User: The target is a DUF1870 family protein from Curvibacter.

Target sequence: MIPGIELKALRKSLFFGTREAASLIGVTNESQWLKWESGAQEMPEAIAQAFCYVLDWRNEMLEKARKLLRDNPDLVLHMPWYDSLDDWISCADHNPQLWRPDQSICSTLLVEFPKSVYVVRFNLPQYAIWLGSQQDDRNKRVLWASMQLDKAPTNQNLKSE

Starting minibinder sequence: MKKKNENYQWSEKSAKKLAKEALDAVISRIDEGIPKSEKDVEKDFKAMMKFHKNQPKVVKELKKMKKEALKYFRKKKK

Expert: Structures and outcomes alike come from a model's predictions, with nothing measured in a lab.

User: Is predicted binding worse or better with N5V+F51Y in the binder?

Expert: Far worse, so the start remains the reference, the best design so far. Binder Asn5 hydrogen-bonds to the backbone of target Ile89 and Cys91, which valine's side chain cannot do. In helix 2, Tyr51 keeps much of Phe51's packing but loses target Ser90 and Leu131, perhaps because its hydroxyl fits poorly. Either substitution could be responsible.

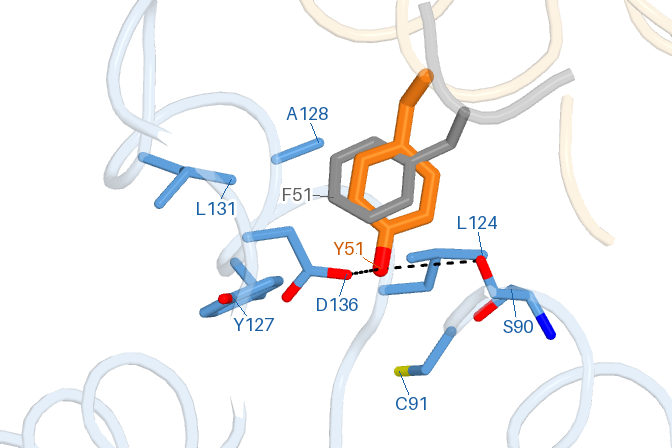
F51Y near target Ser90, Tyr127 and Leu131, with the old side chain gray, the new one orange and target residues blue. Throughout, dashed lines are the polar contacts of just the one model drawn; the description keeps to bonds found in a majority of the models.

User: With N5I+A22V, is the binder expected to become less sticky?

Expert: Yes, much less, and the model finds no reliable placement for it. Isoleucine forfeits Asn5's hydrogen bonding, while valine may crowd the spot where Ala22, in helix 1, meets target Pro125.

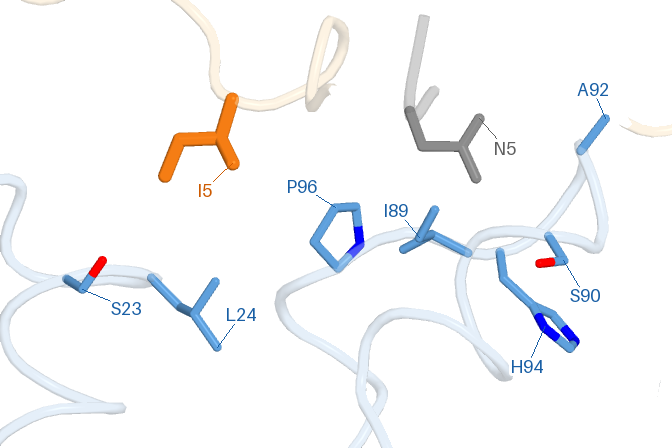
N5I, laid onto the earlier pose, near target Ile89, Ser90 and Pro96.

User: Does K3H+L18D give the target a stronger predicted partner than the reference?

Expert: No, a weaker one. In the opening loop, His3 rests on target Asn95 and Pro96, which Lys3 only grazes. Asp18 gives up Leu18's hydrophobic packing on target Leu124 and Pro125 and puts a negative charge near target Asp86, the likelier problem. Binder Tyr8 also loses its hydrogen bond to Asp86.

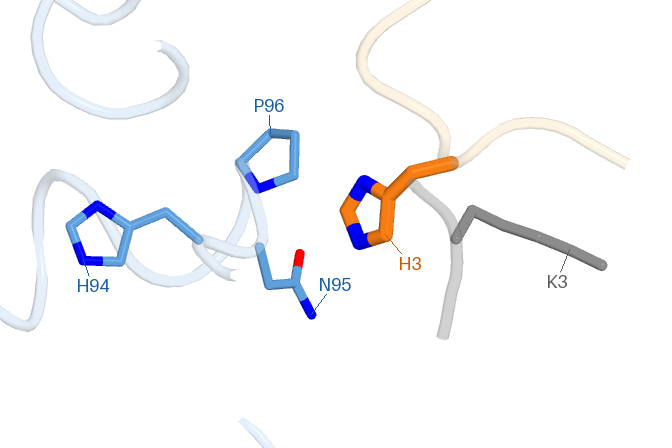
K3H beside target His94, Asn95 and Pro96, with the old binder laid onto the new pose.

User: Would M48L+K50P be expected to bind more weakly or more strongly?

Expert: More strongly, most likely, and this becomes the reference. In helix 2, Met48 contacts target Pro125 and Ile129, whereas Leu48 contacts Leu124, Pro125 and Ala128, a nonpolar patch that plausibly suits its compact shape. Lys50 brushes the target and Pro50 makes no lasting contact, but neither substitution is tested alone. Binder Asn5 loses its hydrogen bonds, so they appear dispensable.

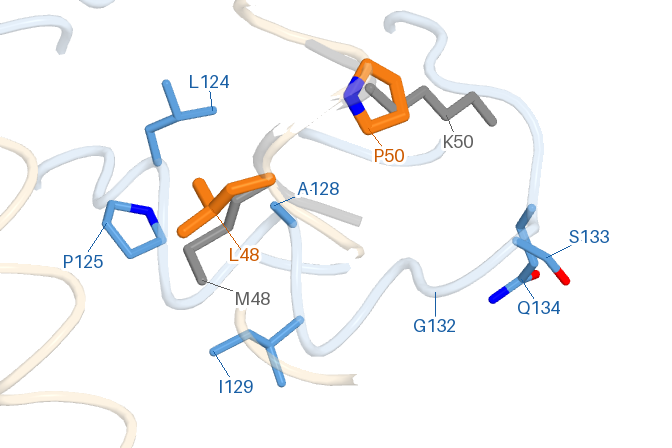
M48L+K50P near target Leu124, Pro125, Ala128 and Gly132.

User: Is predicted binding preserved with S14E+A47D?

Expert: No, it is greatly reduced, with no dependable pose. Binder Ser14, in helix 1, hydrogen-bonds to target Asp86, which would probably repel a glutamate. Asp47 also brings charge to where Ala47 skims the nonpolar target residues Ala128 and Ile129.

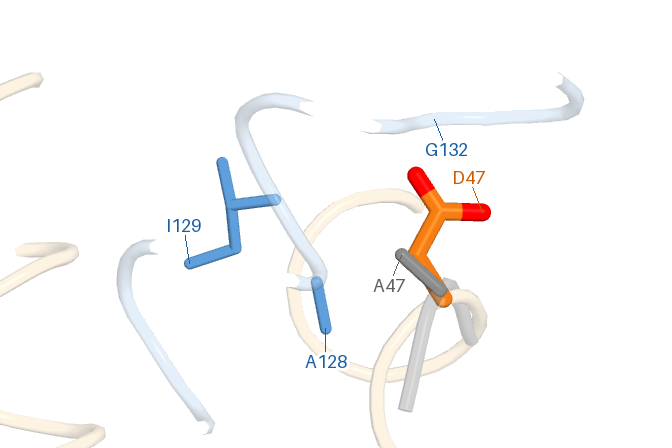
A47D near target Ala128, Ile129 and Gly132.

User: Is modelled binding worse or better with V26I?

Expert: Worse. Val26, in helix 1, hardly reaches target Ile129, while the larger isoleucine packs against it. That added contact does not explain the decline, though space may be tight here.

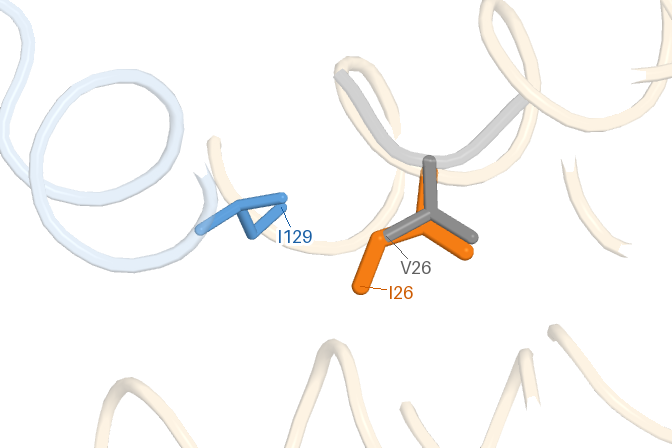
V26I beside target Ile129.

User: Does M1W+V26M make the binder less sticky in the prediction?

Expert: Yes, less sticky. Trp1 trades Met1's contacts with target Tyr53 and Gln97 for the stretch from Asp93 to Pro96. Met26 reaches target Ile129, and binder Leu48 loses target Leu124. Extra bulk at 26 again accompanies a decline, although Trp1 may contribute.

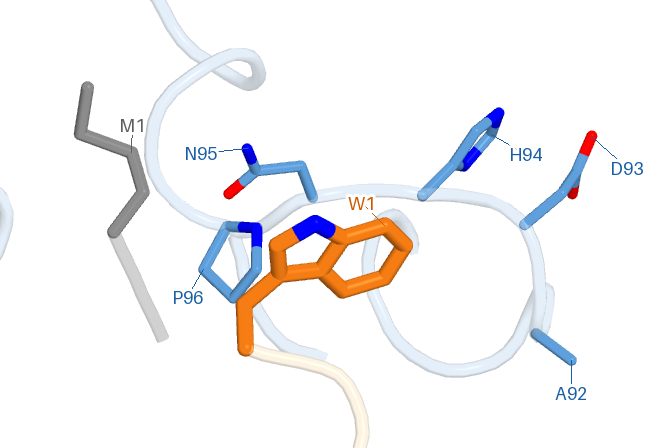
M1W beside target Asp93 through Pro96, with the old binder laid onto the new pose.

User: Is Y8D predicted to give the target a stronger partner?

Expert: No, a far weaker one. Tyr8, in the opening loop, hydrogen-bonds to target Asp86 and packs against it and Ile89. Asp8 holds no stable contact, and the binder shifts, bringing its Trp10 against target Leu85. Losing the ring and adding a negative charge near Asp86 probably both hurt.

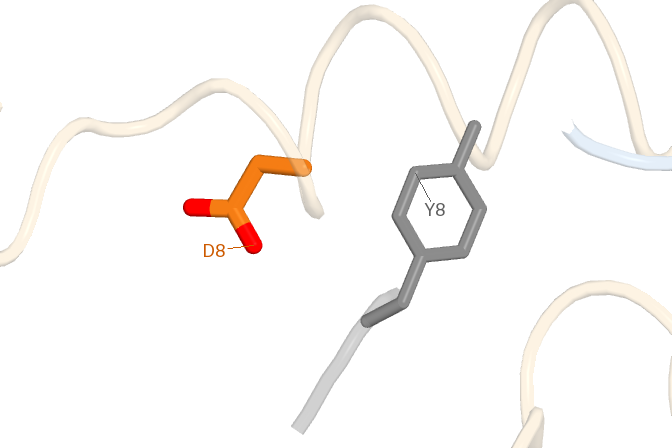
Y8D, with the old binder laid onto the new pose and no target residue near enough to draw.

User: Would Y8F+W10F bind more weakly or more strongly in the model?

Expert: More weakly, most likely. Phe8 still lies against target Ile89 but lacks the hydroxyl that bonds to Asp86. In the same loop, Phe10 keeps Trp10's contact with target Asp86 and adds Ile89. Binder Glu21 also ends up near the like-charged target Asp87.

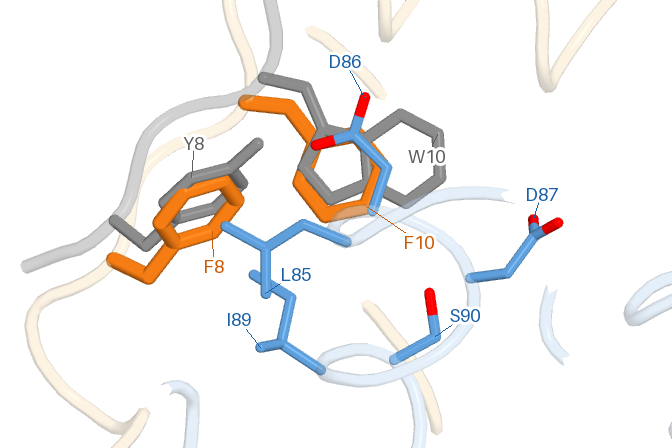
Y8F+W10F near target Asp86, Asp87 and Ile89.

User: Is predicted binding preserved with W10F alone?

Expert: Yes, essentially preserved, and the reference stays. Phe10 again adds target Ile89, and binder Glu21 again approaches target Asp87. Since these changes are tolerated, the previous decline points to Y8F and its missing hydroxyl.

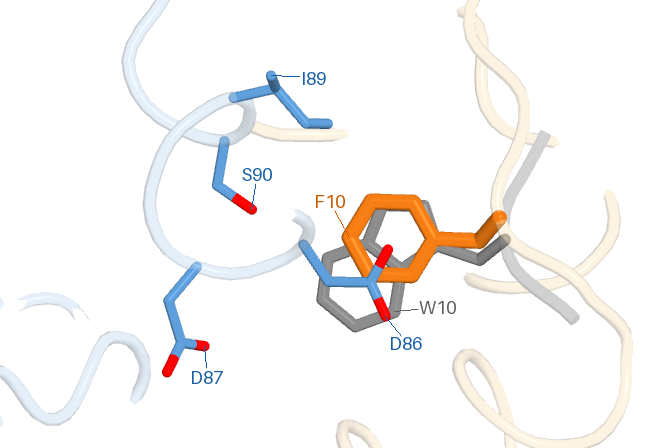
W10F near target Asp86, Asp87, Ile89 and Ser90.

User: Is computed binding worse or better with L18I+R29F?

Expert: Far worse, and the binder's position becomes uncertain. Both sit in helix 1, with Leu18 against target Leu124 and Pro125, and Arg29 against Ile129. Isoleucine branches closer to the backbone, and a rigid ring replaces arginine's flexible chain, so either could spoil the fit.

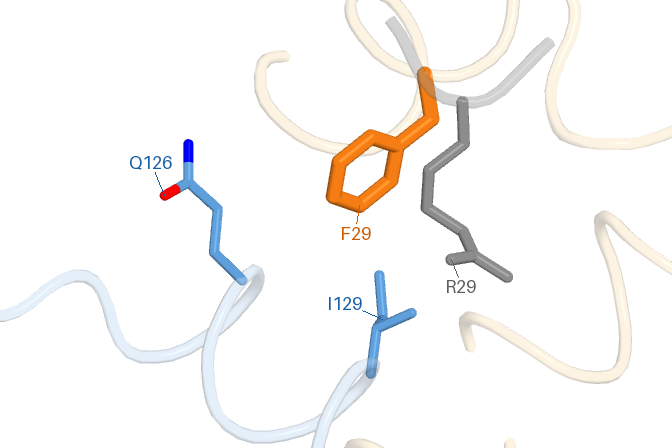
R29F near target Gln126 and Ile129.

User: With H52L, is the binder predicted to become less sticky?

Expert: No, stickier, and this design is the new reference. His52, in helix 2, grazes target Ser90 and Leu124, and Leu52 grazes only Leu124. Binder Phe51 gains target Leu131 and Asn5 regains Ile89, while Leu48 loses Leu124. A nonpolar neighbor may help Phe51 settle, though the direct contact explains little.

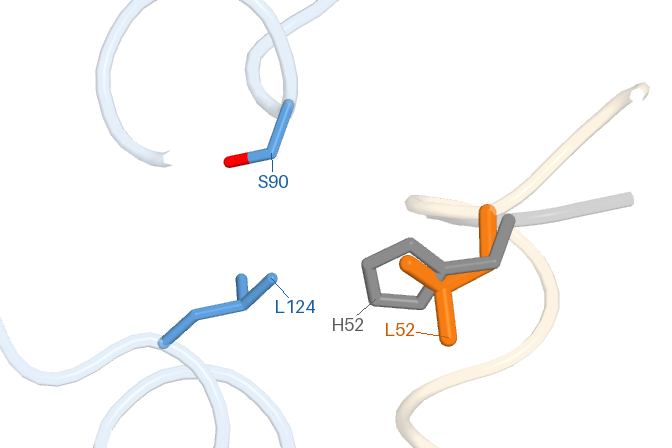
H52L near target Ser90 and Leu124.

User: Does W10F+K66M give the target a stronger partner in the model?

Expert: No, an equivalent one, so neither substitution is kept. Phe10 rests on target Asp86 as Trp10 does, and position 66, in helix 3, has no persistent target contact with either side chain.

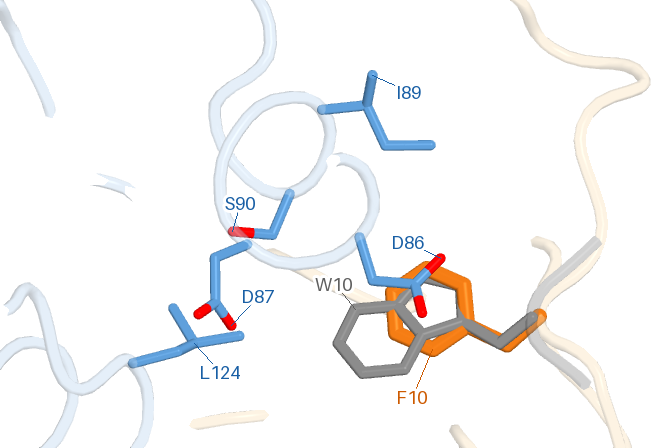
W10F near target Asp86, Ile89 and Leu124.

User: Would W10F+P50N be expected to bind more weakly or more strongly?

Expert: More strongly, most likely, and both substitutions enter the reference. Phe10 adds target Ile89, which binder Asn5 releases, and Asn50 brushes target Gly132. Along helix 2, Ala47 gains target Gly132, Leu48 gains Ile129 and Phe51 gains Cys91. With W10F neutral earlier, relief from a helix-distorting proline is a plausible cause, though P50N is not tested alone.

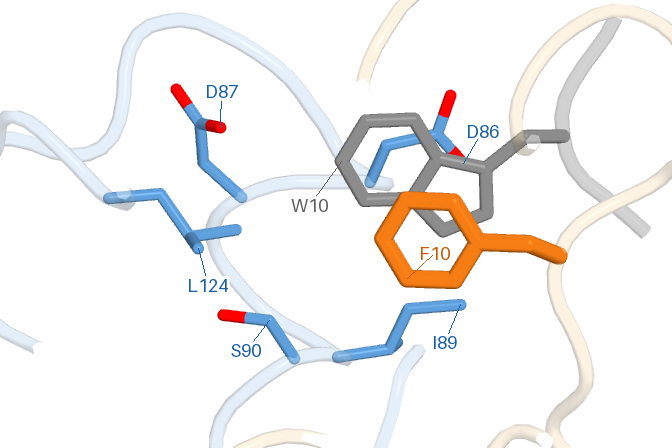
W10F beside target Asp86, Ile89 and Ser90.

User: Is modelled binding preserved with K3L+N50V?

Expert: Yes, essentially preserved, leaving the reference as it is. Leu3 finds target Leu24, where Lys3 has no regular partner, and Val50 loses the light touch on target Gly132. Unless the effects cancel, position 50 does not specifically need asparagine.

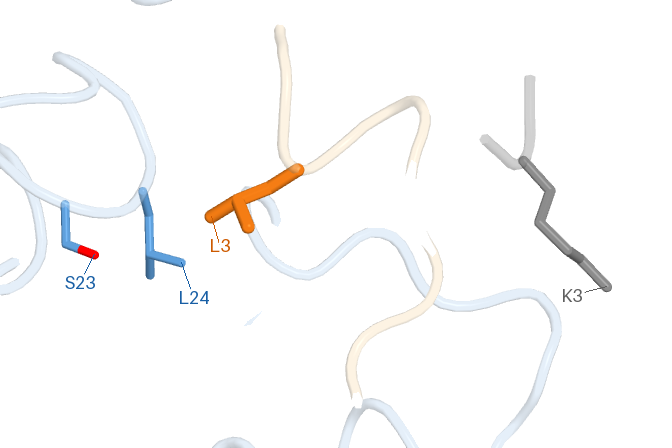
K3L near target Ser23 and Leu24, with the old binder laid onto the new pose.

User: Is predicted binding worse or better with A47N+F51I?

Expert: Far worse. Asn47 adds a hydrogen bond to the backbone of target Gly132, but Ile51 loses Phe51's contacts with target Ser90, Cys91, Leu124 and Asp136. Binder Leu48 also trades target Ile129 for Leu124. Isoleucine probably cannot span the site the ring fills, though Asn47 may share the blame.

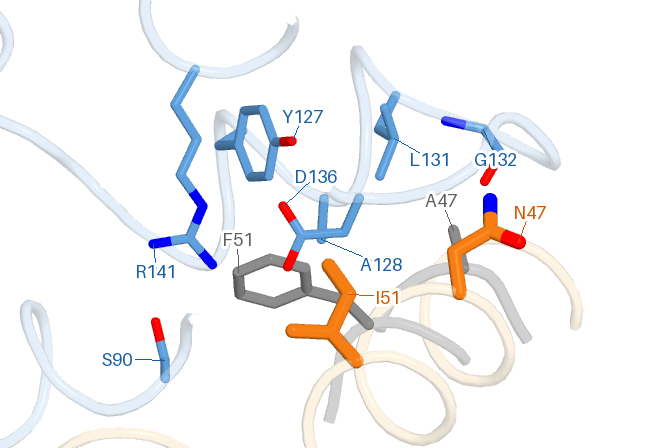
A47N+F51I near target Ser90, Tyr127, Leu131 and Gly132.

User: Which design is best overall?

Expert: The one carrying W10F+M48L+K50N+H52L relative to the start. It is predicted to bind far better, with a confidently modelled interface.

Its sequence is: MKKKNENYQFSEKSAKKLAKEALDAVISRIDEGIPKSEKDVEKDFKALMNFLKNQPKVVKELKKMKKEALKYFRKKKK

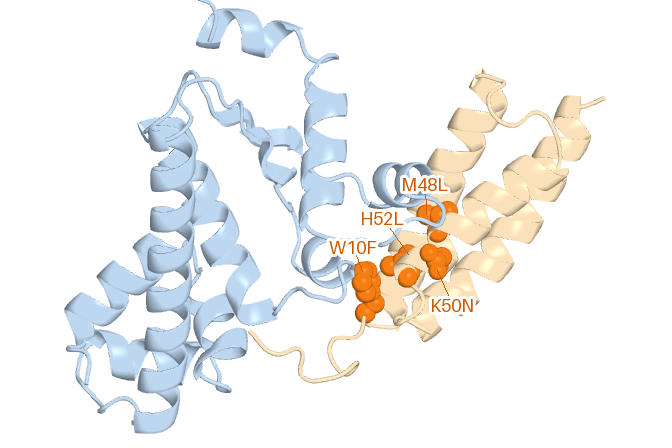
The final complex, with the target pale blue, the binder pale orange and side chains that differ from the start as orange spheres.

User: What does this target want from a binder?

Expert: The predictions favor nonpolar packing on the target helix that runs from Leu124 to Leu131. Binder Phe51 has the broadest reach, touching that helix as well as Ser90, Cys91 and Asp136, and is flanked by Leu48 and Leu52. Binder Leu18 and Ala22 cover target Pro125, Arg29 and Asp44 lie against Ile129, and the small Ala47 meets Gly132.

Around target Asp86, the predictions favor uncharged partners: Ser14 as a hydrogen-bond donor and either phenylalanine or tryptophan at binder position 10. Tyrosine is the preferred residue tried at 8, although in the final model it rests on target Pro96 instead of bonding to Asp86.

They argue against acidic residues at binder positions 8, 14 and 18, extra bulk at 26, replacing Phe51, and probably proline at 50. Apart from Y8D and V26I, those warnings rest on paired substitutions, so they are less certain.